The surface this binder must cover is chemically divided. One part is a helix crowded with acidic side chains, which calls for positive charge. Beside it run loops that mix lysines with small polar residues and expose a little nonpolar surface. A good binder has to place each kind of side chain opposite the right part. The target is the peroxide stress protein YaaA from Actinomycetota, and the binder is a small designed protein. Nothing here was measured: the structures and the effects of every edit are computed predictions.

Target: MLILLPPSEKKATTAGPAISVYTGVLYNALSWATLTKSAQARGSKSLIIISAKYGVLKPLDVIEPYKQKINAGEMREEVTNELSQIPTELIIDCRSSTYKTVWTPPHEKSVEIKVFTKVDGTKKVITHMSKKTRGEVTRLLLLSKKLPTNPRELQAIVAQHYECELLPASENYPWVLEVIC

Starting binder: QLPPAIQLAQRLLKRLLRRRERYLASGGKMPEPEGAKNDKDGDLKNAVVPTAEEDEAEIQKLQAFLAAWRQQQQ

Predicted structure:
């Protein structure tokens, strides 16, 4: 299992592990420091952070805070070569739209997490809630003793905490897990 | 097998050297960021394009870091 995370614009003031340097809404909701040791061990194996400066990061890679704007064209080849070599049965995509163009995972084993809030019965996207919910879903998965190996197992775990609907992949699109926060 | 910090430094240095080549070839124009679409998520609100001076400082820092590590291996 891989979980793809965006970077955070908000950052700590000093160098440290990437998972601690990124301090935005998603990372606050993930709350890495309050995870159990076993959940952190699962996270160290499962989390991939797409950095605007560094490219592919693992949670414990030591980085410095930065303000650099992403240039996807500069890093797409390197990121694709690195990530396509990692064997996995399931890719859970929690990236914001800005960072999705850096790597397109294989559609048949990739699930995009799309978050909606219901307002007057209508699904609406609220950016802050999307980031928060993606962090909470990531936390929920890392706290699970039995990790999902396919999109339906992912749906089953998330459905314990959220109303959600799984949309099937096609030749041109990944699976989508629509999550109501 | 190289330590993770050395591998990360090597990858970043390689990318910065390639960016410097493009900057010099263009007569001093930093490459325009690709993938900075409408920024509907607000991810890029306070992000900046690095200056050539900032890149050169980072290159020198990474080269010094890697050189110091090589010295320690002898």
């Amino acid at each position: 299992m891989l979980i793809l995370l965006p970077p955070s614009e908000k950052k700590a003031t000093t160098a440290g592990p990437a998972i601690s340097v990124y301090t935005g809404v998603l990372y606050n909701a993930l709350s890495w420091a309050t995870l159990t040791k076993s959940a952190q061990a699962r996270g160290s194996k499962s989390l991939i952070i797409i950095s605007a400066k560094y490219g592919v990061l693992k949670p414990l890679d030591v980085i410095e805070p930065y303000k650099q704007k992403i240039n996807a064209g500069e890093m797409r080849e390197e990121v694709t070569n690195e990530l396509s070599q990692i064997p996995t049965e399931l890719i859970i995509d929690c990236r914001s739209s800005t960072y999705k163009t850096v790597w397109t995972p294989p559609h048949e084993k990739s699930v995009e997490i799309k978050v909606f809030t219901k307002v007057d019965g209508t699904k609406k996207v609220i950016t802050h809630m999307s980031k928060k919910t993606r962090g909470e879903v990531t936390r929920l998965l890392l706290l699970s003793k039995k990790l999902p190996t396919n999109p339906r197992e992912l749906q089953a775990i998330v459905a314990q905490h959220y109303e959600c609907e799984l949309l099937p992949a096609s030749e041109n699109y990944p699976w989508v897990l629509e999550v109501i926060c | 097998q190289l330590p993770p910090a050395i591998q990360l430094a090597q990858r970043l240095l390689k990318r910065l050297l390639r960016r410097r080549e493009r900057y010099l070839a263009s007569g001093g124009k930093m490459p325009e960021p690709e993938g900075a679409k409408n920024d509907k998520d607000g991810d890029l609100k306070n992000a900046v394009v690095p200056t050539a001076e900032e890149d050169e400082a980072e290159i020198q820092k990474l080269q010094a870091f890697l050189a110091a590590w090589r010295q320690q291996q002898q």

The target's acidic helix presents E74, E77, E78 and E82. The binder's first helix faces it with R11, R15, R19 and R22, while its L8 and L12 cover Y54 and K53 at the edge of a neighboring target loop. The binder's long middle loop, roughly residues 31 to 50, runs along the target's N71, K69, Q68, E9 and the S96 to Y99 stretch. Its second helix adds E58 and K61, which pair with the target's K53 and E64.

### Variant 1: R11K/D43E

Both edits kept the sign of the charge. On helix 1, R11 formed salt bridges with the target's E78 and E82 and hydrogen-bonded to the backbone of V56. In the loop, D43 hydrogen-bonded to S96 and T98 and formed a salt bridge with K131. The predicted effect was neutral, and the starting design remained the best so far. K11 kept its salt bridge with E82 but lost the one with E78 and the bond to V56. E43 kept both hydrogen bonds and packed against K131. Retaining each charge probably preserved most of what mattered.

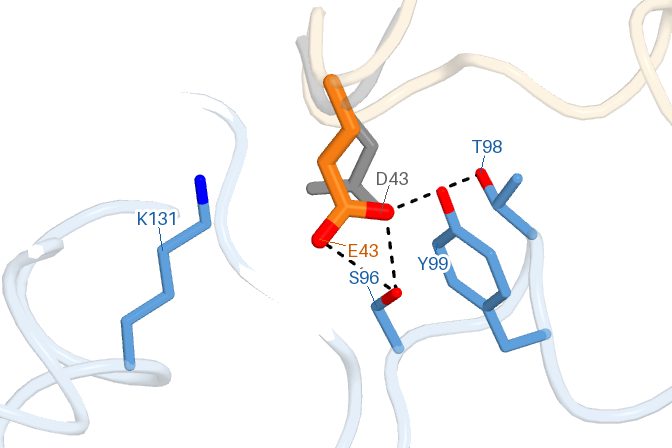
Close-up of D43E, with the old side chain in gray, the new one in orange and the target's S96, T98, Y99 and K131 in blue. The close-ups each come from a single predicted structure, whose polar contacts are dashed; only those that persist from model to model count as bonds in the text.

### Variant 2: R22V/E32L/P50R

R22, near the end of helix 1, formed a salt bridge with the target's E74. In the loop, E32 hydrogen-bonded to N71 through its backbone, and P50 lay against Q68. Together the edits were computed to be strongly unfavorable, so the starting design was kept. V22 made no steady contact, while L32 retained its backbone hydrogen bond. R50 still packed on Q68 but came close to the target's K53, and that meeting of like charges may have contributed to the loss.

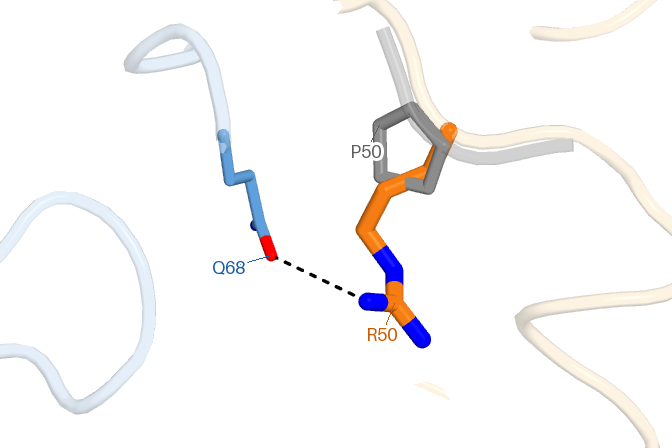
Close-up of P50R beside the target's Q68.

### Variant 3: D39N/L44R

Both positions are in the loop. D39 only grazed the target's T98, whereas L44 packed against K69, I70 and T98. Predicted affinity decreased, and the starting design stayed in place. N39 made no steady contact, R44 merely skimmed E9 and K69, and the neighboring D43 lost its hydrogen bonds to S96 and T98. A positive side chain near K69 was probably a poor exchange for leucine's nonpolar surface.

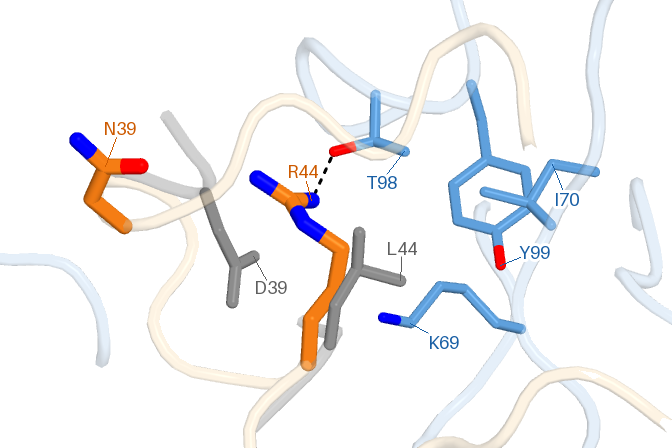
Close-up of D39N and L44R with the target's K69, I70, T98 and Y99.

### Variant 4: K40Q/D43I

K40, another loop residue, made only slight contact with the target's S97 and T127. D43 carried the hydrogen bonds to S96 and T98 and the salt bridge with K131. The predicted effect of the pair was negative, leaving the starting design as the best so far. Q40 had no steady contact, and I43 packed on E9 instead. Isoleucine has neither the charge nor the polarity to replace what aspartate did there, which likely explains at least part of the loss.

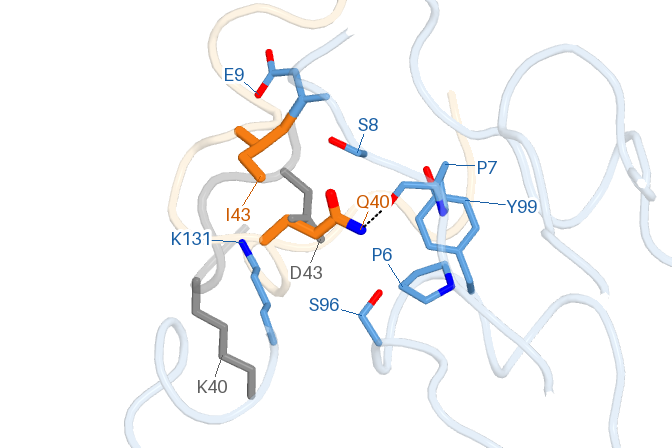
Close-up of K40Q and D43I, the old binder laid onto the new pose, with target residues including E9, S96, Y99 and K131.

### Variant 5: L12M/P31E/E34M

On helix 1, L12 packed on the target's K53 and Y54. P31, at the start of the loop, just reached N71 and E74. E34 was busier: it formed a salt bridge with R76 and hydrogen bonds with N71, A72 and G73. This combination was computed to be favorable and became the best design so far, so M12, E31 and M34 were carried forward. M12 kept the same two contacts, E31 sat near the like-charged E74, and M34 only skimmed N71 and A72. Elsewhere, the binder's R15 gained a salt bridge with E74 and R18 gained one with E77. Those added charge pairs may have helped, but the contacts do not fully explain the gain, and no single edit can be credited.

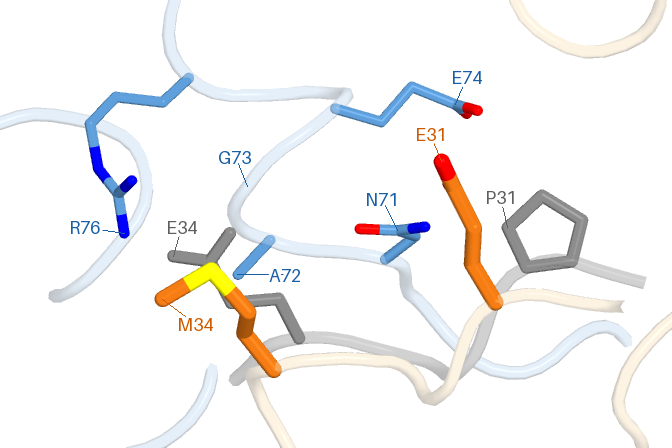
Close-up of P31E and E34M with the target's N71, A72, G73, E74 and R76.

### Variant 6: R15V/P33L

R15, in the middle of helix 1, now formed salt bridges with the target's E74 and E78 and hydrogen-bonded to the backbone of K53. P33, in the loop, packed on K69 and N71. Predicted affinity decreased sharply, and the best design so far was unchanged. V15 still packed on E74 and M75 but carried no charge to pair with the acids. L33 gave up its packing for a backbone hydrogen bond to N71. The binder's K14 and R18 each gained a salt bridge with E78, apparently without making up for the loss.

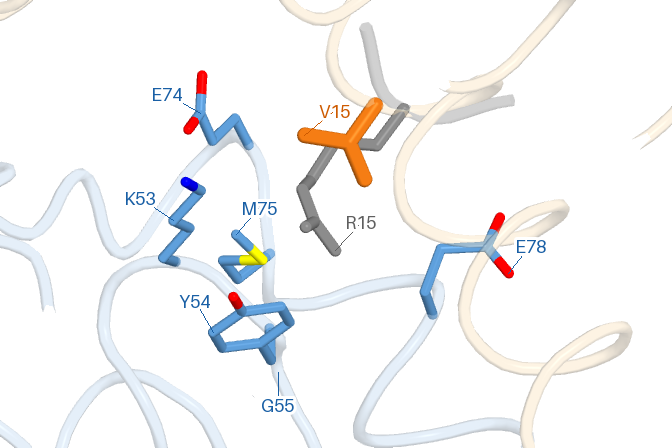
Close-up of R15V with the target's K53, Y54, G55, E74, M75 and E78.

### Variant 7: R11V/R22K

R11 held its salt bridges with the target's E78 and E82 and its bond to the backbone of V56, and R22 its salt bridge with E74. Replacing them was predicted to be unfavorable, and the edits were not kept. V11 barely met E78, and K22, though still positive, made no steady contact. Valine's lack of charge beside two glutamates is a likely cause, although the edit at 22 clouds the comparison.

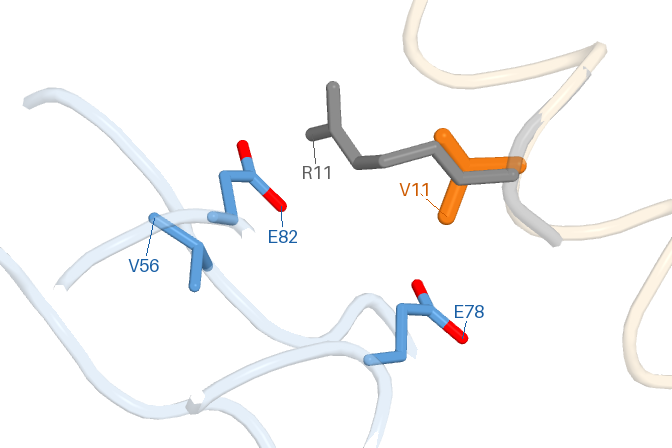
Close-up of R11V with the target's V56, E78 and E82.

### Variant 8: L8F/R22M

L8, near the start of helix 1, packed on the target's Y54 and L57. R22 paired with E74. The predicted effect was strongly negative, so the best design so far stood. F8 kept L57 but exchanged Y54 for the acidic D61, a less suitable neighbor for a nonpolar ring, which may have contributed. M22 made no steady contact, and the binder's R11 and R15 also lost some of their contacts with the acidic helix.

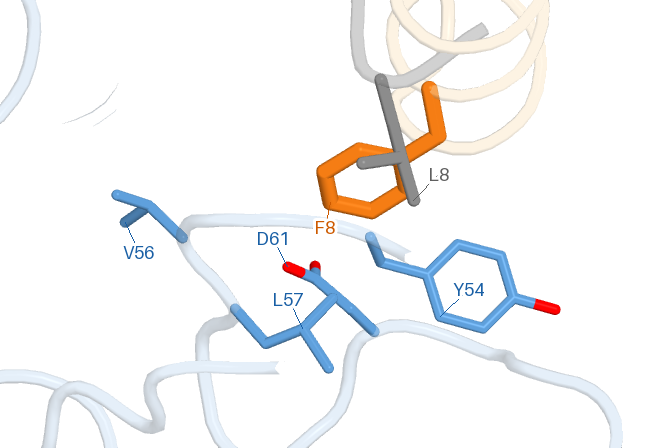
Close-up of L8F with the target's Y54, V56, L57 and D61.

### Variant 9: G35R/P50S

G35, in the loop, lay at the edge of the target's A72 and T98. P50 packed on Q68. Predicted affinity decreased, and neither edit was carried forward. R35 found no steady partner, and S50 scarcely reached Q68. Serine's smaller, more polar side chain probably covers that surface less well than proline does.

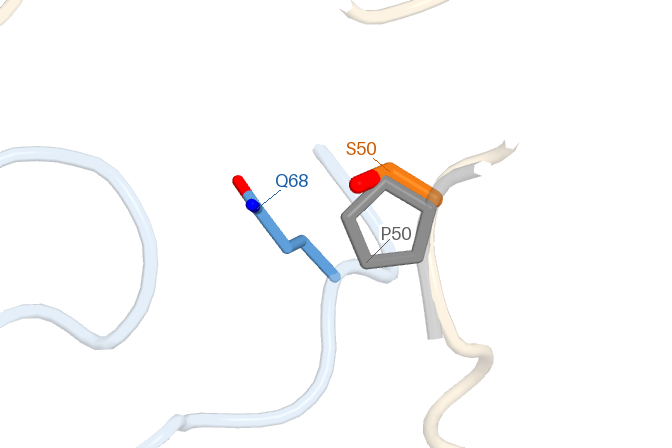
Close-up of P50S beside the target's Q68.

### Variant 10: R11I/N38L

R11 was again the residue paired with the target's E78 and E82, while N38 in the loop brushed S97 and T98. The two edits were computed to be strongly unfavorable, and the best design so far remained. I11 had only marginal contact with the two glutamates, and L38 had no steady contact. As with valine, an uncharged side chain cannot pair with these acids, a probable part of the loss.

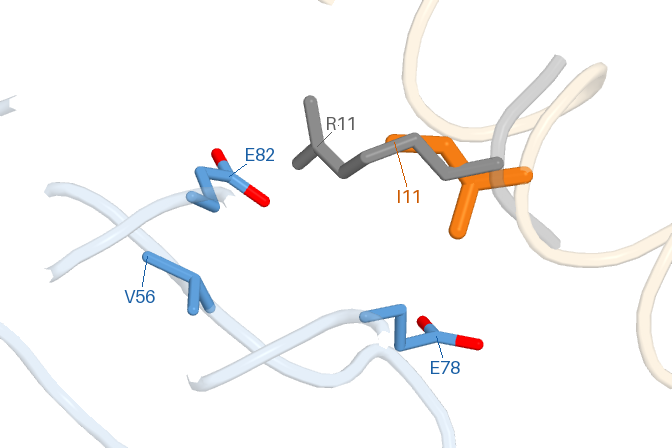
Close-up of R11I with the target's V56, E78 and E82.

### Variant 11: R11E/V48T

This variant reversed the charge at R11, opposite the target's E78 and E82. In the loop, V48 hydrogen-bonded backbone to backbone with K67 and K69. The predicted effect was negative, and the design before it was retained. E11 sat close to E82, like charge against like, which probably hurt. T48 kept both backbone hydrogen bonds.

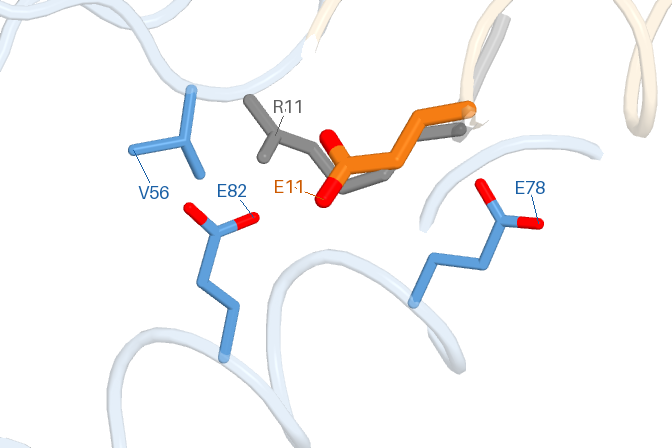
Close-up of R11E with the target's V56, E78 and E82.

### Variant 12: R19H/R22L/K45Y

R19 and R22 each formed a salt bridge with the target's E74, and K45 in the loop barely met E9. Predicted affinity was essentially unchanged, and the best design so far was kept. H19 hydrogen-bonded to E74 and packed on it, L22 had no steady contact, and Y45 touched E9 as lightly as lysine had. The binder's R15 lost its contacts with E74, and R18 its salt bridge with E77. The contacts do not show why these losses cost so little.

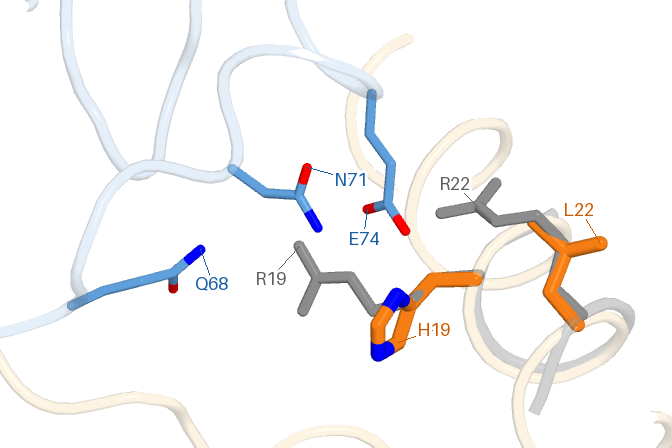
Close-up of R19H and R22L with the target's Q68, N71 and E74.

### Variant 13: R11H/R18N/P50A

R11 paired with the target's E78 and E82, R18 with E77, and P50 packed on Q68. Together the edits had a strongly negative predicted effect and were dropped. H11 only grazed its glutamates, N18 lost contact, and A50 still packed on Q68. The loss of positive charge along the acidic helix is the likeliest contributor, though the edits cannot be separated.

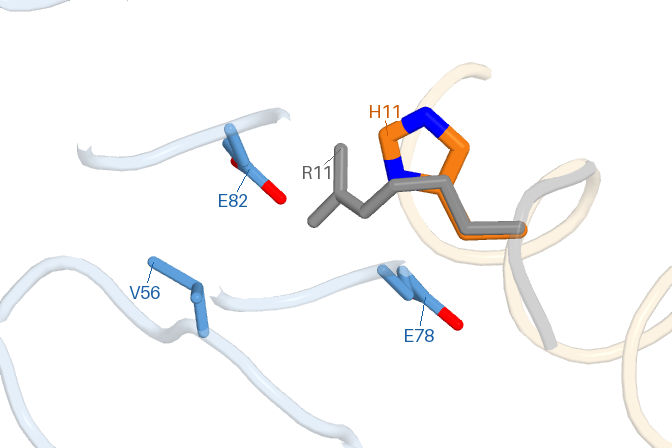
Close-up of R11H with the target's V56, E78 and E82.

### Variant 14: R15M/A47D

R15 formed salt bridges with the target's E74 and E78 and bonded to the backbone of K53. A47, in the loop, packed on K69. The pair was predicted to be unfavorable, leaving the best design so far as it was. M15 packed on M75 and E78 but, being uncharged, could not replace the salt bridges, a likely reason for the decrease. D47 packed on K67, Q68 and K69.

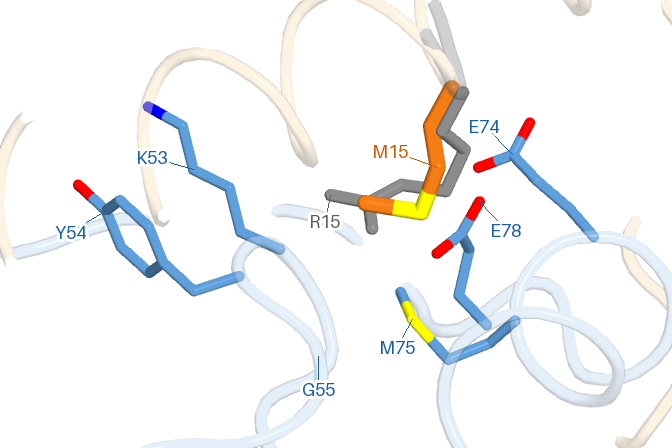
Close-up of R15M with the target's K53, Y54, G55, E74, M75 and E78.

### Variant 15: E31Y/L44M/A47I

All three positions are in the loop. E31 sat near the like-charged E74 of the target, L44 packed on K69 and T98, and A47 packed on K69. Predicted affinity decreased markedly, and the edits were set aside. Y31 packed on N71, I47 covered both Q68 and K69, and M44 moved to Y99, losing leucine's former contacts. The new contacts do not account for so large a drop.

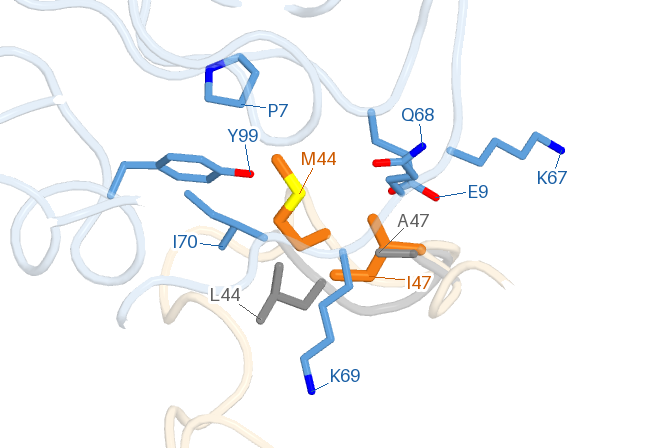
Close-up of L44M and A47I with target residues including Q68, K69, I70 and Y99.

### Variant 16: D39Y/K61P

D39, in the loop, now hydrogen-bonded to the target's T98. K61, on helix 2, formed a salt bridge with E64. The combination was computed to be strongly unfavorable, so the best design so far held. Y39 packed on T98 without the hydrogen bond, and P61 made no steady contact. Losing the charge opposite E64 may have contributed. The binder's D41 also lost contacts with S96 and S97.

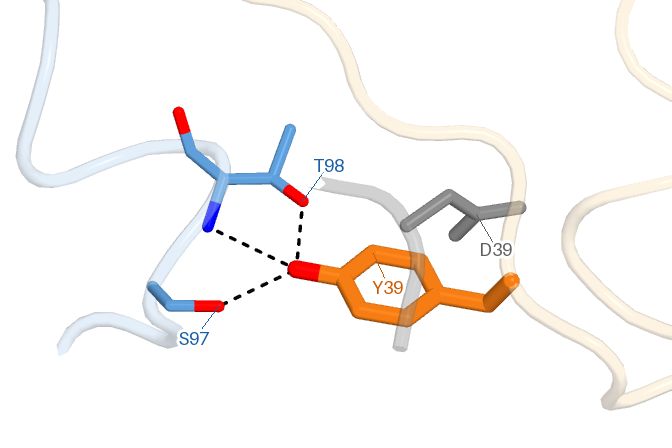
Close-up of D39Y, the old binder laid onto the new pose, with the target's S97 and T98.

### Variant 17: A47R/V48I

A47 packed on the target's K69, and its neighbor V48 held K67 and K69 through backbone hydrogen bonds. The predicted effect was positive: this variant became the best design so far, and R47 and I48 were carried forward. R47 packed on E9, Q68 and K69 and formed a salt bridge with E9. I48 kept the backbone hydrogen bonds and also packed on K67. Arginine's charge suits E9, and isoleucine offers more nonpolar surface than valine. Either edit may have helped, but they were not tested apart.

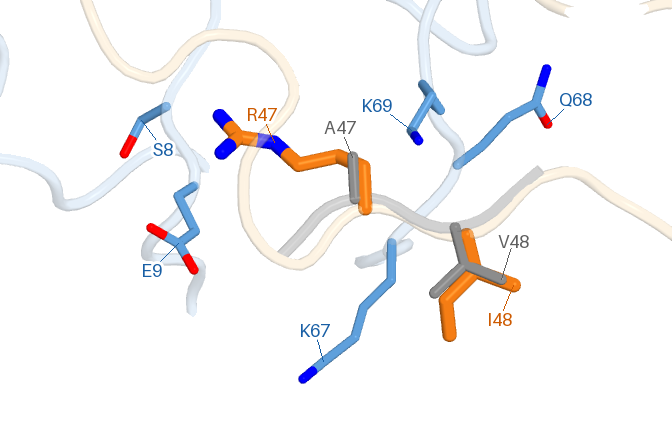
Close-up of A47R and V48I with the target's S8, E9, K67, Q68 and K69.

### Variant 18: R11Y/R15T/R19H

All three edits fell on helix 1, where R11 paired with the target's E78 and E82, R15 with E78, and R19 with E74. The predicted effect was strongly negative, and the previous variant remained the best. The model could not place this binder reliably on the target, so its new contacts cannot be read. Removing three arginines from the face opposite the acidic helix is a plausible cause.

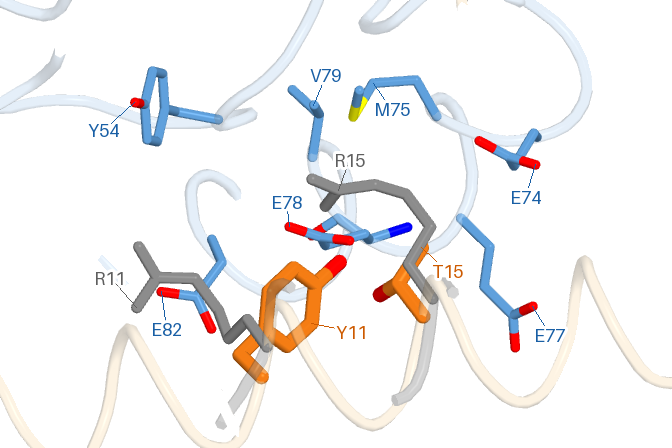
Close-up of R11Y and R15T, the variant laid onto the earlier design's pose, with target residues including E74, E77, E78 and E82.

### What this target wants from a binder

The best design overall was the one that combined L12M, P31E, E34M, A47R and V48I, and it was predicted to bind better than the start.

Final binder: QLPPAIQLAQRMLKRLLRRRERYLASGGKMEEPMGAKNDKDGDLKNRIVPTAEEDEAEIQKLQAFLAAWRQQQQ

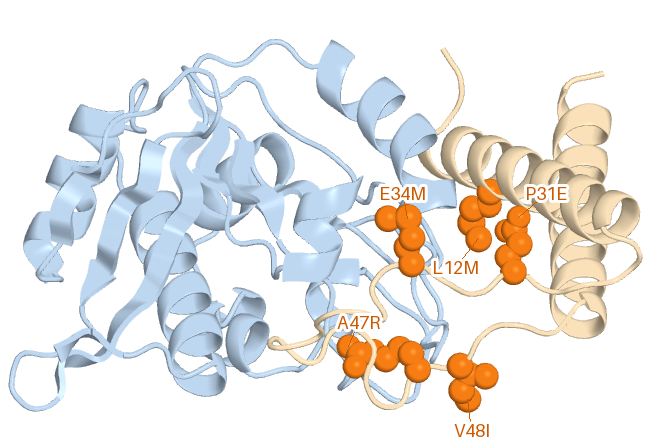
The whole final complex, target in pale blue and binder in pale orange, with the side chains that differ from the start shown as orange spheres.

Above all, the predictions favor positive charge on the binder's first helix, opposite the target's E74, E77, E78 and E82. At position 11, lysine was tolerated in place of arginine, while every variant with a neutral, aromatic, histidine or acidic residue there fared worse. At 15, all three uncharged replacements came with losses. Positions 19 and 22 are less certain, since one variant altered both at no predicted cost.

At the edge of that helix, nonpolar side chains suit positions 8 and 12, against Y54 and its neighbors. In the loop, the predictions favor an acid at 43, near S96, T98 and K131, and leucine at 44. They also favor arginine at 47, within reach of E9, a branched nonpolar residue at 48, and proline at 50 against Q68. On the second helix, K61 is best left to pair with E64.

What to avoid follows from the same map: acidic or uncharged side chains facing the glutamates, and added positive charge near K53 or K69 unless an acid such as E9 is also in reach. Because every variant combined edits, these remain predicted tendencies, not isolated effects.